How does a small helical protein grip the face of a sheet? This site on a cupin domain protein from Eubacteriales spreads aromatic and aliphatic side chains across several strands, with charges along the rim, so a binder must cover an oily surface while accommodating its polar edge. All structures and binding effects here come from computation, and none has been measured.

Target sequence: MYRRQEDIRVRNVEHLKDGDGTLTFYDWLLPEEAPGHGKVFSKLVIPKGCSIGYHEHDGEFETYYVLSGEALVNDNGKELILHPGDMHMCQSGAGHGVRNEKEEDLVMMIMILHELSEQDKGSNQE

Starting binder: MSIEELLEEAEELEEELEEKTGYNMAGFFEMMKQQLPKMSEEFAKILLRRFIAFLKTEIEEAEQS

This is the structural model for those sequences.
């Protein structure tokens, strides 16, 4: 299966998770392509002063991987600063958020995958 | 294409992206590879194809700049 750039879904999302400003998502995974495995595989652009508000994950994990700019991450109540090439992963049962306090746009790859449940693992045995 | 063939293509493109842009996607690619055995083969191929498409798009954008 192949998808061209013009097939990418582009979303502008305001106040994501009660955060500030408008974020732009370039979605490389469509909902019909990921039934039961994941929700998100996207490039995300966060302008100066914009953020994803603090939120928690349950049954899933989320990865932030910085491509350019600088990310101020709230990792379960602790502040982290990430630079290009750095990665942060929020596990199920934890929370996080991210803010761009710099002039340059923050550009990240993000991915949300579901954790396999005990039920899902059992169904694959038979 | 097989998972192995998709991995080879993705690796080549990841190297080309770094050469052309300075973006180092090696850490992201390694994380993705660690997740592949935990998913169905069908979804693993979808995810790899989407990663390949992303890499090609970023390379093309860099060449147009």
């Amino acid at each position: 299966m192949y998808r061209r750039q013009e097939d990418i879904r582009v979303r502008n999302v305001e106040h994501l998770k009660d955060g500030d400003g408008t974020l732009t998502f370039y979605d490389w995974l469509l909902p019909e392509e990921a039934p039961g495995h994941g929700k998100v595989f996207s490039k995300l652009v966060i302008p100066k002063g914009c953020s994803i508000g603090y939120h928690e994950h349950d049954g899933e994990f989320e990865t932030y991987y910085v491509l350019s700019g600088e990310a101020l991450v709230n990792d379960n109540g602790k502040e982290l600063i990430l630079h290009p090439g750095d990665m942060h992963m929020c596990q199920s049962g934890a929370g996080h958020g991210v803010r761009n306090e710099k002039e340059e746009d923050l550009v990240m790859m993000i991915m949300i995958l579901h954790e396999l449940s005990e039920q899902d693992k059992g169904s694959n045995q038979e | 294409m097989s998972i192995e063939e998709l991995l080879e293509e993705a690796e080549e493109l990841e190297e080309e992206l770094e050469e052309k842009t300075g973006y180092n996607m090696a850490g992201f690619f390694e994380m993705m590879k660690q997740q592949l055995p935990k998913m169905s083969e069908e979804f693993a191929k979808i995810l790899l194809r989407r990663f390949i498409a992303f890499l090609k798009t970023e390379i093309e954008e860099a060449e147009q700049s």

The binder meets the site mainly with its second and third helices. Mutated positions are always the binder's, while names such as F41 belong to the target unless marked otherwise.

Problem. In helix 2, we change Q to M at position 35 and K to R at position 38. The glutamine rests on F61 and L113; the lysine grazes L116. What happens?

Solution. Predicted binding hardly changes, so we keep the starting design. Methionine adds M111 and arginine settles against L116, but contacts lost elsewhere with F41 and L29 may offset this.

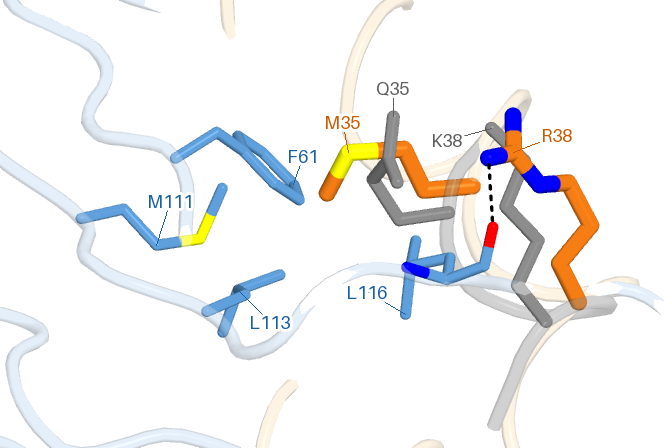
Q to M at position 35 and K to R at 38 (old side chains gray, new orange), with target F61, M111, L113 and L116 in blue. Each close-up shows one of several predicted models, with close polar atoms joined by dashes; the discussion ignores those that don't recur across predictions.

Problem. Take N to W at position 24, M to T at 31, R to W at 50 and F to L at 54. Position 24's backbone hydrogen-bonds to Y65, methionine covers T63, M87 and M111, arginine pairs with E33, and phenylalanine meets W28 and M109. How does this mutant fare?

Solution. Predicted binding is far weaker, and no reliable bound arrangement emerges. Shrinking two hydrophobic side chains and removing a salt bridge could each contribute.

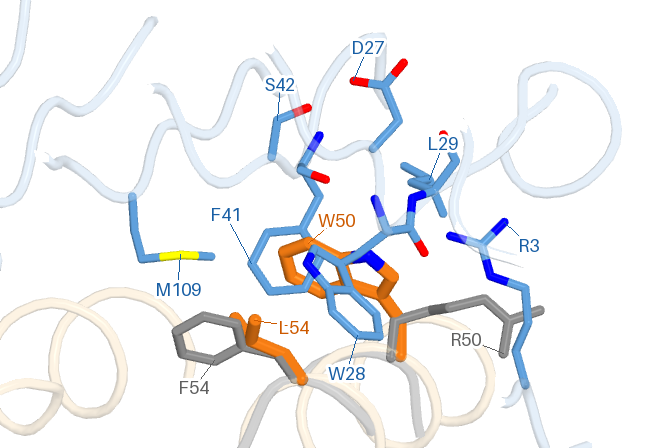
R to W at position 50 and F to L at 54, overlaid on the earlier pose near W28, F41 and M109.

Problem. What about M to Q at position 25, which lies against Y65 and L67, with K to A at 38, which skims L116?

Solution. The pair is predicted to weaken binding greatly, leaving the binder's placement uncertain. A polar amide probably suits this oily patch poorly, though the alanine may also matter.

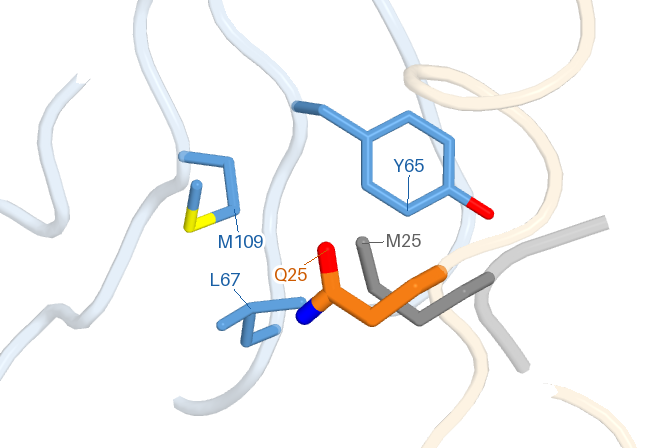
M to Q at position 25, overlaid on the earlier pose near Y65, L67 and M109.

Problem. Consider Y to F at position 23, A to G at 26, L to Q at 47 and E to K at 58. Tyrosine touches L67, alanine brushes Y65, leucine covers F41 and M111, and glutamate pairs with K43. What follows?

Solution. Predicted binding is much weaker, with no dependable pose. Burying an amide and facing K43 with another positive charge are plausible causes.

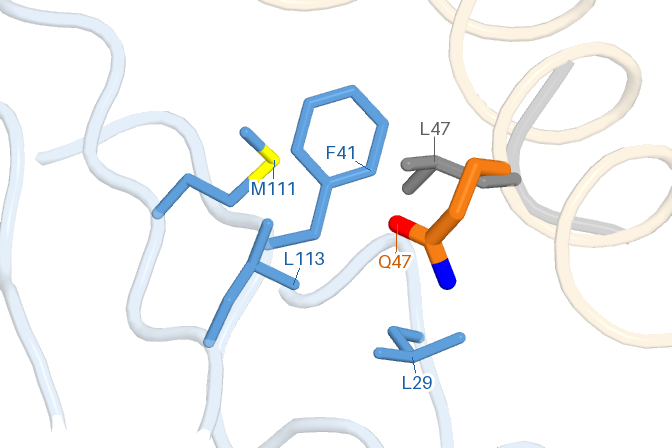
L to Q at position 47, overlaid on the earlier pose near F41 and M111.

Problem. What do you expect from P to A at position 37, which has no lasting target contact, and F to Y at 51, which leans on F41?

Solution. These mutations are predicted to strengthen binding, and both carry forward. Tyrosine keeps F41, binder M39 replaces binder F43 against L113, and binder M32 leaves F41. Removing proline may let helix 2 settle better, but neither mutation is tested alone.

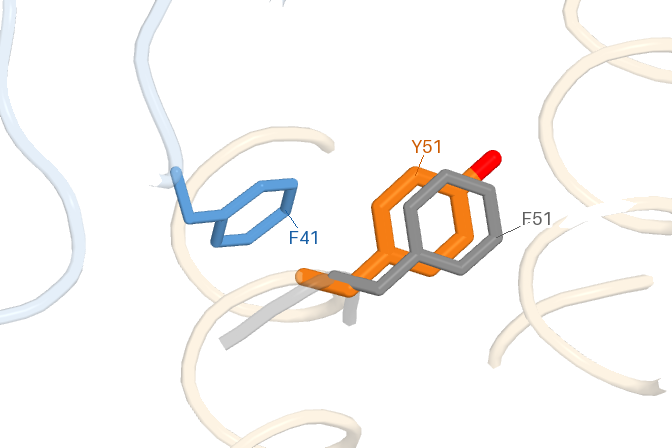
F to Y at position 51, beside F41.

Problem. On this new base, we change N to K at position 24 and G to M at 27. Both backbones hydrogen-bond to Y65. Do the side chains matter?

Solution. Predicted binding is weaker. Position 24 keeps its bond, while methionine trades glycine's for packing on Y65 and M87. Its bulk may hinder the helix's close approach.

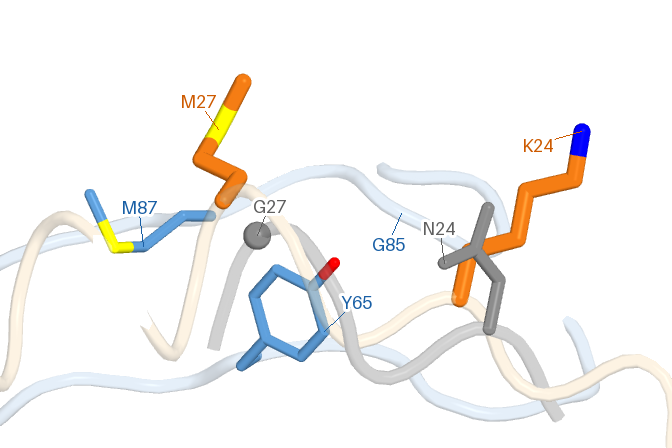
G to M at position 27 and N to K at 24, near Y65 and M87.

Problem. Try I to V at position 3, I to L at 46, R to E at 49 and A to G at 53. Positions 3 and 49 lack steady target contacts, 46 just reaches L29 and E33, and 53 rests on W28. Which way does it go?

Solution. Predicted binding is stronger, making this the best design so far, with all four mutations kept. Leucine packs against L29 and E33, glycine eases off W28, and binder F43 regains L113. Leucine's shape may fit better, and glycine may give W28 room.

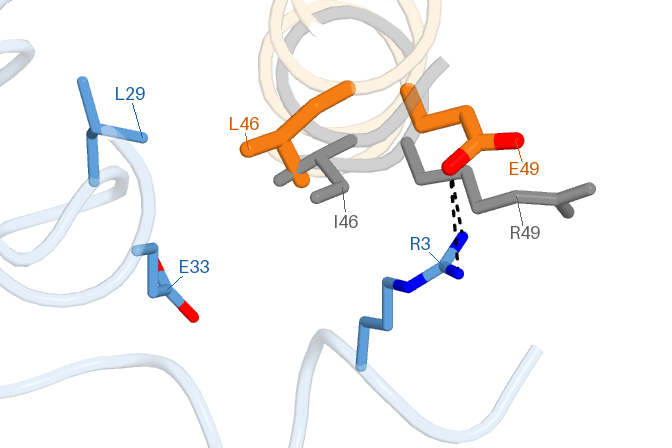
I to L at position 46 and R to E at 49, near R3, L29 and E33.

Problem. Next come F to Y at position 28, L to M at 46, E to Y at 49 and K to Y at 56. Phenylalanine sits among F41, Y65, M109 and M111, leucine meets L29 and E33, and the others have no steady partner. Your guess?

Solution. This set is predicted to weaken binding sharply. Position 28 loses M111 and 46 loses L29, though 56 reaches M1. A hydroxyl may be costly in position 28's hydrophobic surroundings.

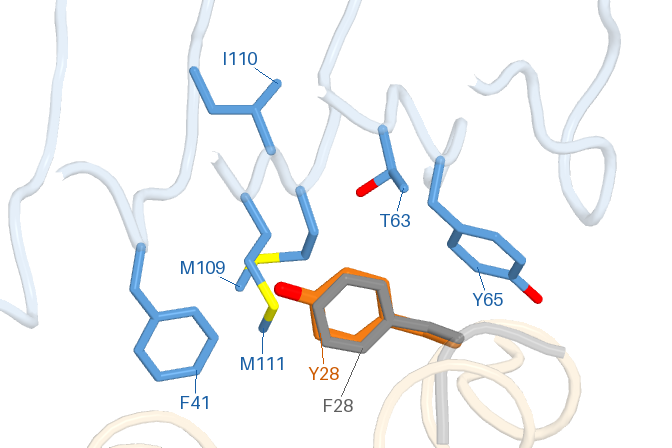
F to Y at position 28, among F41, Y65, M109 and M111.

Problem. What of S to T at position 2 and E to K at 4, where neither residue holds a target contact?

Solution. Predicted binding is essentially unchanged, presumably because both remain away from the interface. Neither mutation is kept.

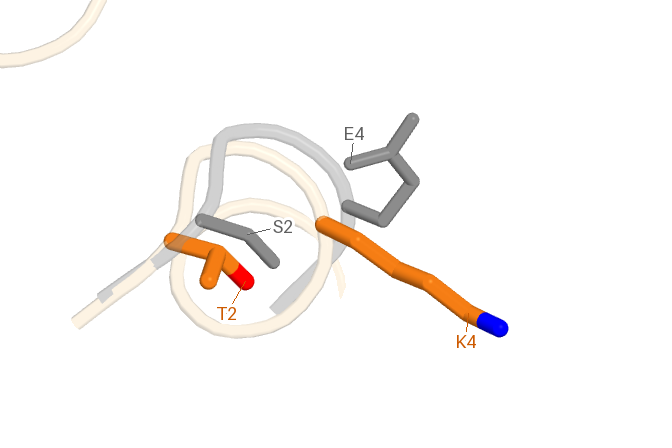
S to T at position 2 and E to K at 4, with no target residue nearby.

Problem. Combine M to G at position 25, E to T at 41, R to K at 50 and F to L at 54. Methionine touches L67, glutamate grazes N124, arginine contacts W28, F41 and E33, and phenylalanine covers W28, K43 and M109. What results?

Solution. Predicted binding becomes far weaker, and the binder cannot be placed with confidence. Lysine preserves the charge, but lost hydrophobic bulk at 25 and 54 may loosen the fit.

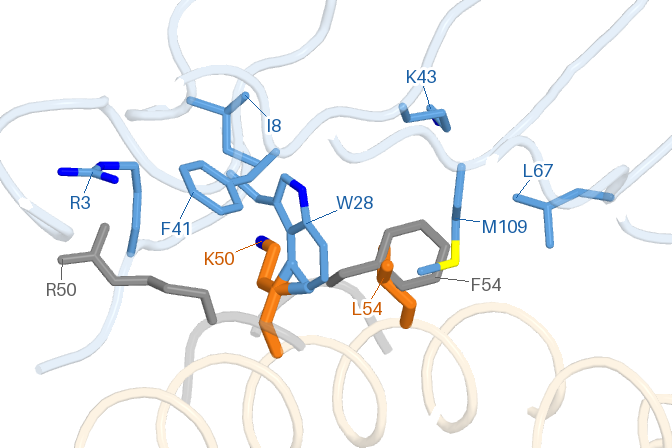
R to K at position 50 and F to L at 54, near W28, F41, K43 and M109.

Problem. Suppose we change F to L at position 28, amid F41, Y65, M109 and M111, and M to E at 32, against M111. How does the interface respond?

Solution. A large weakening of binding is predicted. Leucine loses F41 and M111, suggesting insufficient reach, while glutamate puts a probably unwelcome charge against M111.

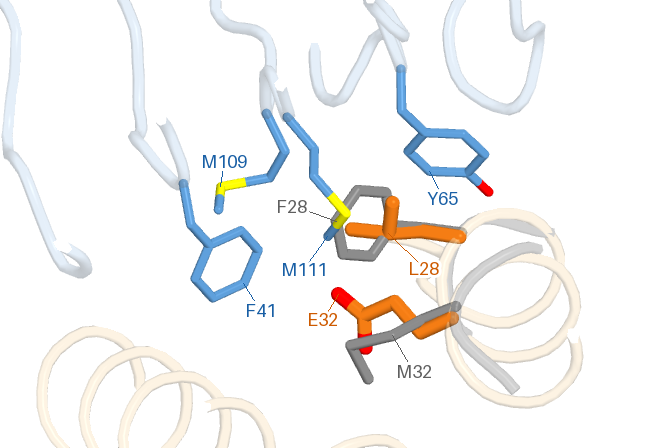
F to L at position 28 and M to E at 32, near F41, Y65, M109 and M111.

Problem. Take G to K at position 27, Q to R at 35, S to M at 40 and L to V at 47. Glycine brushes Y65 and M87, glutamine meets F61 and L113, serine skims H37, S123 and N124, and leucine covers F41 and M111. What now?

Solution. Predicted binding is much weaker. Lysine reaches Y65, arginine keeps glutamine's partners, and methionine finds none. Valine loses M111 and scarcely reaches F41, possibly leaving a gap.

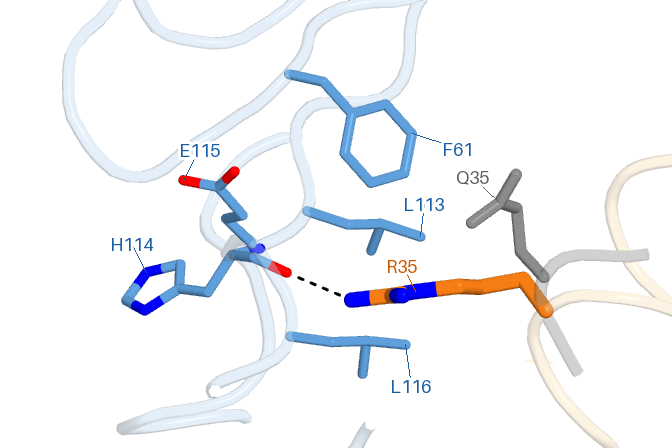
Q to R at position 35, near F61, L113 and L116.

Problem. Consider N to E at position 24, Q to T at 35, R to Y at 50 and T to Y at 57. Their respective partners include Y65, F61, E33 and W28. How does the exchange turn out?

Solution. It is predicted to weaken binding greatly. Position 24 keeps its backbone bond, the tyrosine at 50 hydrogen-bonds to E33, and that at 57 adds Y26. Losing the E33 salt bridge and packing at 35 and 46 may outweigh these gains.

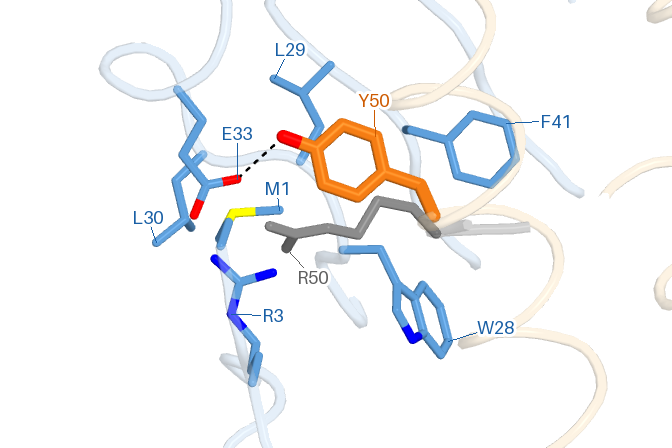
R to Y at position 50, near W28, L29, E33 and F41.

Problem. What follows from E to V at position 41, which grazes N124, and K to E at 56, which lacks a steady partner?

Solution. Predicted binding stays about level, and the best design so far stands. Neither new residue engages the target, which likely explains the tolerance.

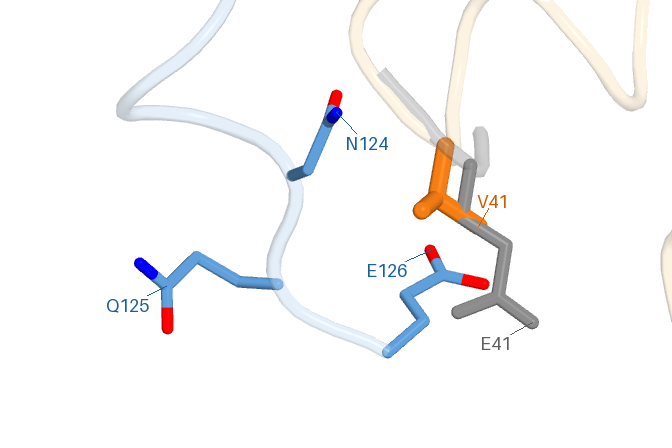
E to V at position 41, near N124, Q125 and E126.

Problem. Try M to L at position 25, Y to F at 51, G to A at 53 and T to N at 57. Methionine touches L67, tyrosine F41, and threonine W28, which glycine only brushes. What is the effect?

Solution. Predicted binding is weaker. Yet every partner remains, leucine adds Y65, and alanine rests on W28, so the contacts do not explain the result.

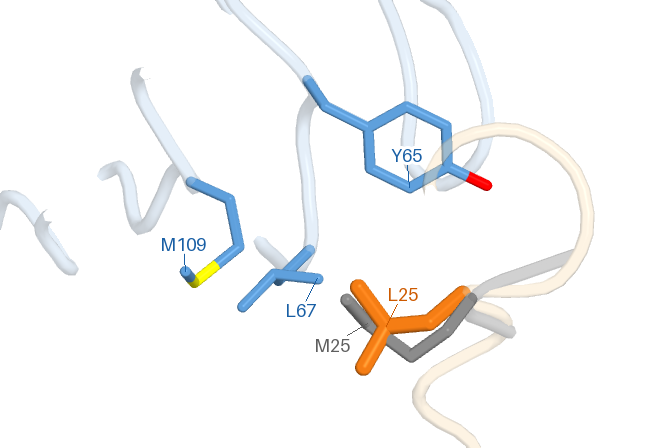
M to L at position 25, near Y65, L67 and M109.

Problem. We change G to V at position 27, E to D at 42, R to P at 50 and E to Q at 61. Glycine skims Y65 and M87, position 42 has no lasting partner, arginine lies on W28 and F41 while pairing with E33, and position 61 grazes K43. What do you expect?

Solution. Predicted binding is far weaker. Valine presses on Y65 and M87, positions 42 and 61 behave as before, and proline keeps W28 and F41 but loses the salt bridge. Proline may also distort helix 3, where binder F43 slips off A34 and L113.

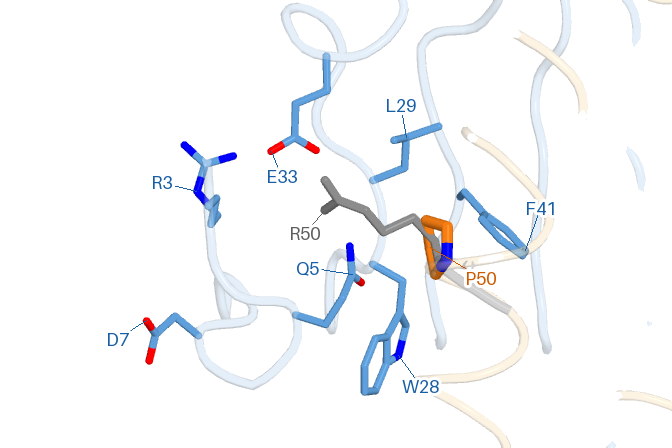
R to P at position 50, near W28, E33 and F41.

Problem. Now M to L at position 25 and G to A at 53, beside L67 and W28 respectively, accompany E to R at 14 and K to E at 56, both without steady contacts. What happens in this company?

Solution. Binding is again predicted to weaken. Leucine keeps L67, alanine meets W28, glutamate grazes Y2, and binder F54 loses K43. Two mutants with weaker predicted binding now share leucine at 25 and alanine at 53, which casts suspicion on that pair without separating them.

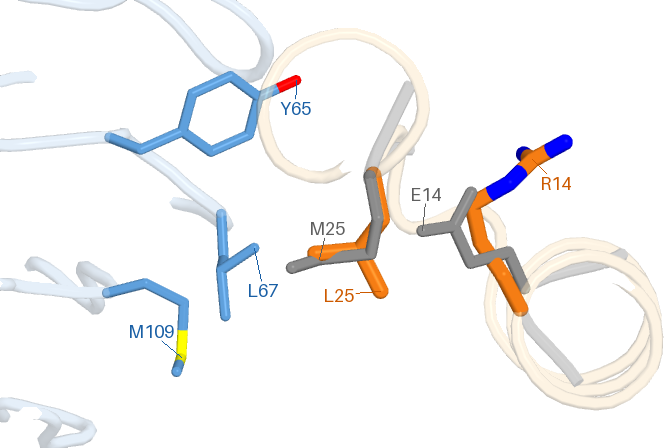
M to L at position 25 and E to R at 14, with target Y65, L67 and M109.

Problem. In helix 3, take F to V at position 54 and K to Q at 56. Phenylalanine spans W28, K43 and M109, while lysine holds no steady contact. How does this mutant compare?

Solution. It is predicted to weaken binding sharply. Valine touches W28, F41 and M109 but not K43, glutamine reaches Y2, and binder E58 no longer packs against K43. A small, branched side chain probably fills the ring's space poorly and suits a helix less well.

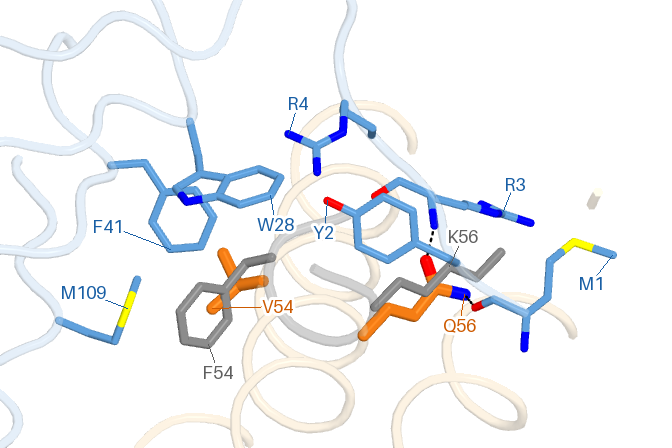
F to V at position 54 and K to Q at 56, near Y2, W28, F41 and M109.

Problem. In helix 2, try A to I at position 26, which brushes Y65, and F to I at 28, which nestles among F41, Y65, M109 and M111. Which way does it go?

Solution. Predicted binding is much weaker. Position 26 still only brushes Y65, while 28 loses F41 and M111, just as it does with leucine. An aliphatic side chain here seems unable to match the flat ring's reach.

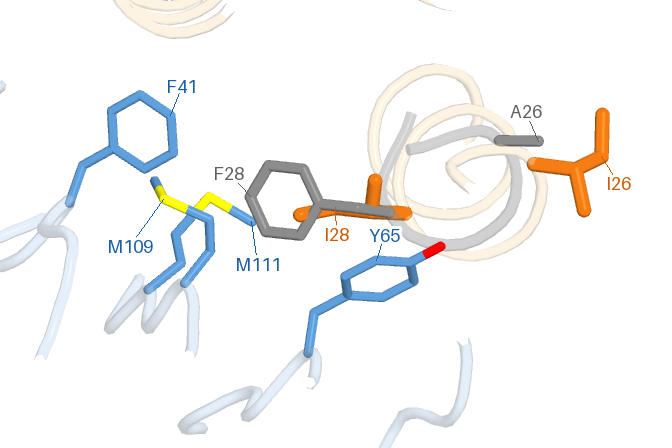
F to I at position 28 and A to I at 26, near F41, Y65, M109 and M111.

The best design overall carries I to V at position 3, P to A at 37, I to L at 46, R to E at 49, F to Y at 51 and A to G at 53. Its predicted binding is far stronger than the starting design's, and its interface is modelled with confidence.

Final binder: MSVEELLEEAEELEEELEEKTGYNMAGFFEMMKQQLAKMSEEFAKLLLERYIGFLKTEIEEAEQS

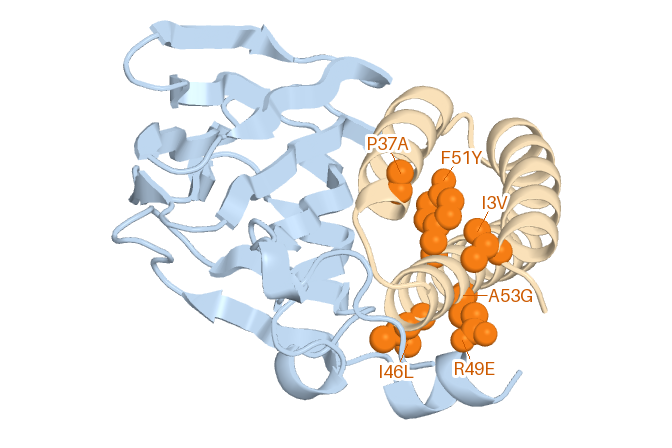
The whole final complex, with the target pale blue, the binder pale orange and the side chains that differ from the start as orange spheres.

So what does this target want? The predictions favor a closely fitted hydrophobic face across two helices. Binder F28 spans F41, Y65, M109 and M111, binder L47 covers F41 and M111, and binder F54 lies on W28 and M109. Methionines at 25, 31 and 32, aromatic rings at 43 and 51, and leucine at 46 extend that face. Along the rim, binder R50 pairs with E33, binder E58 pairs with K43, and position 24's backbone hydrogen-bonds to Y65. Glycine seems to suit the close approaches at 27 and 53.

Because every mutant combines mutations, each positional preference remains an inference. Still, the predictions favor avoiding smaller side chains at 28, 47 and 54, added polarity at 25, 28, 32 and 47, bulk at 27, and changes to either salt bridge.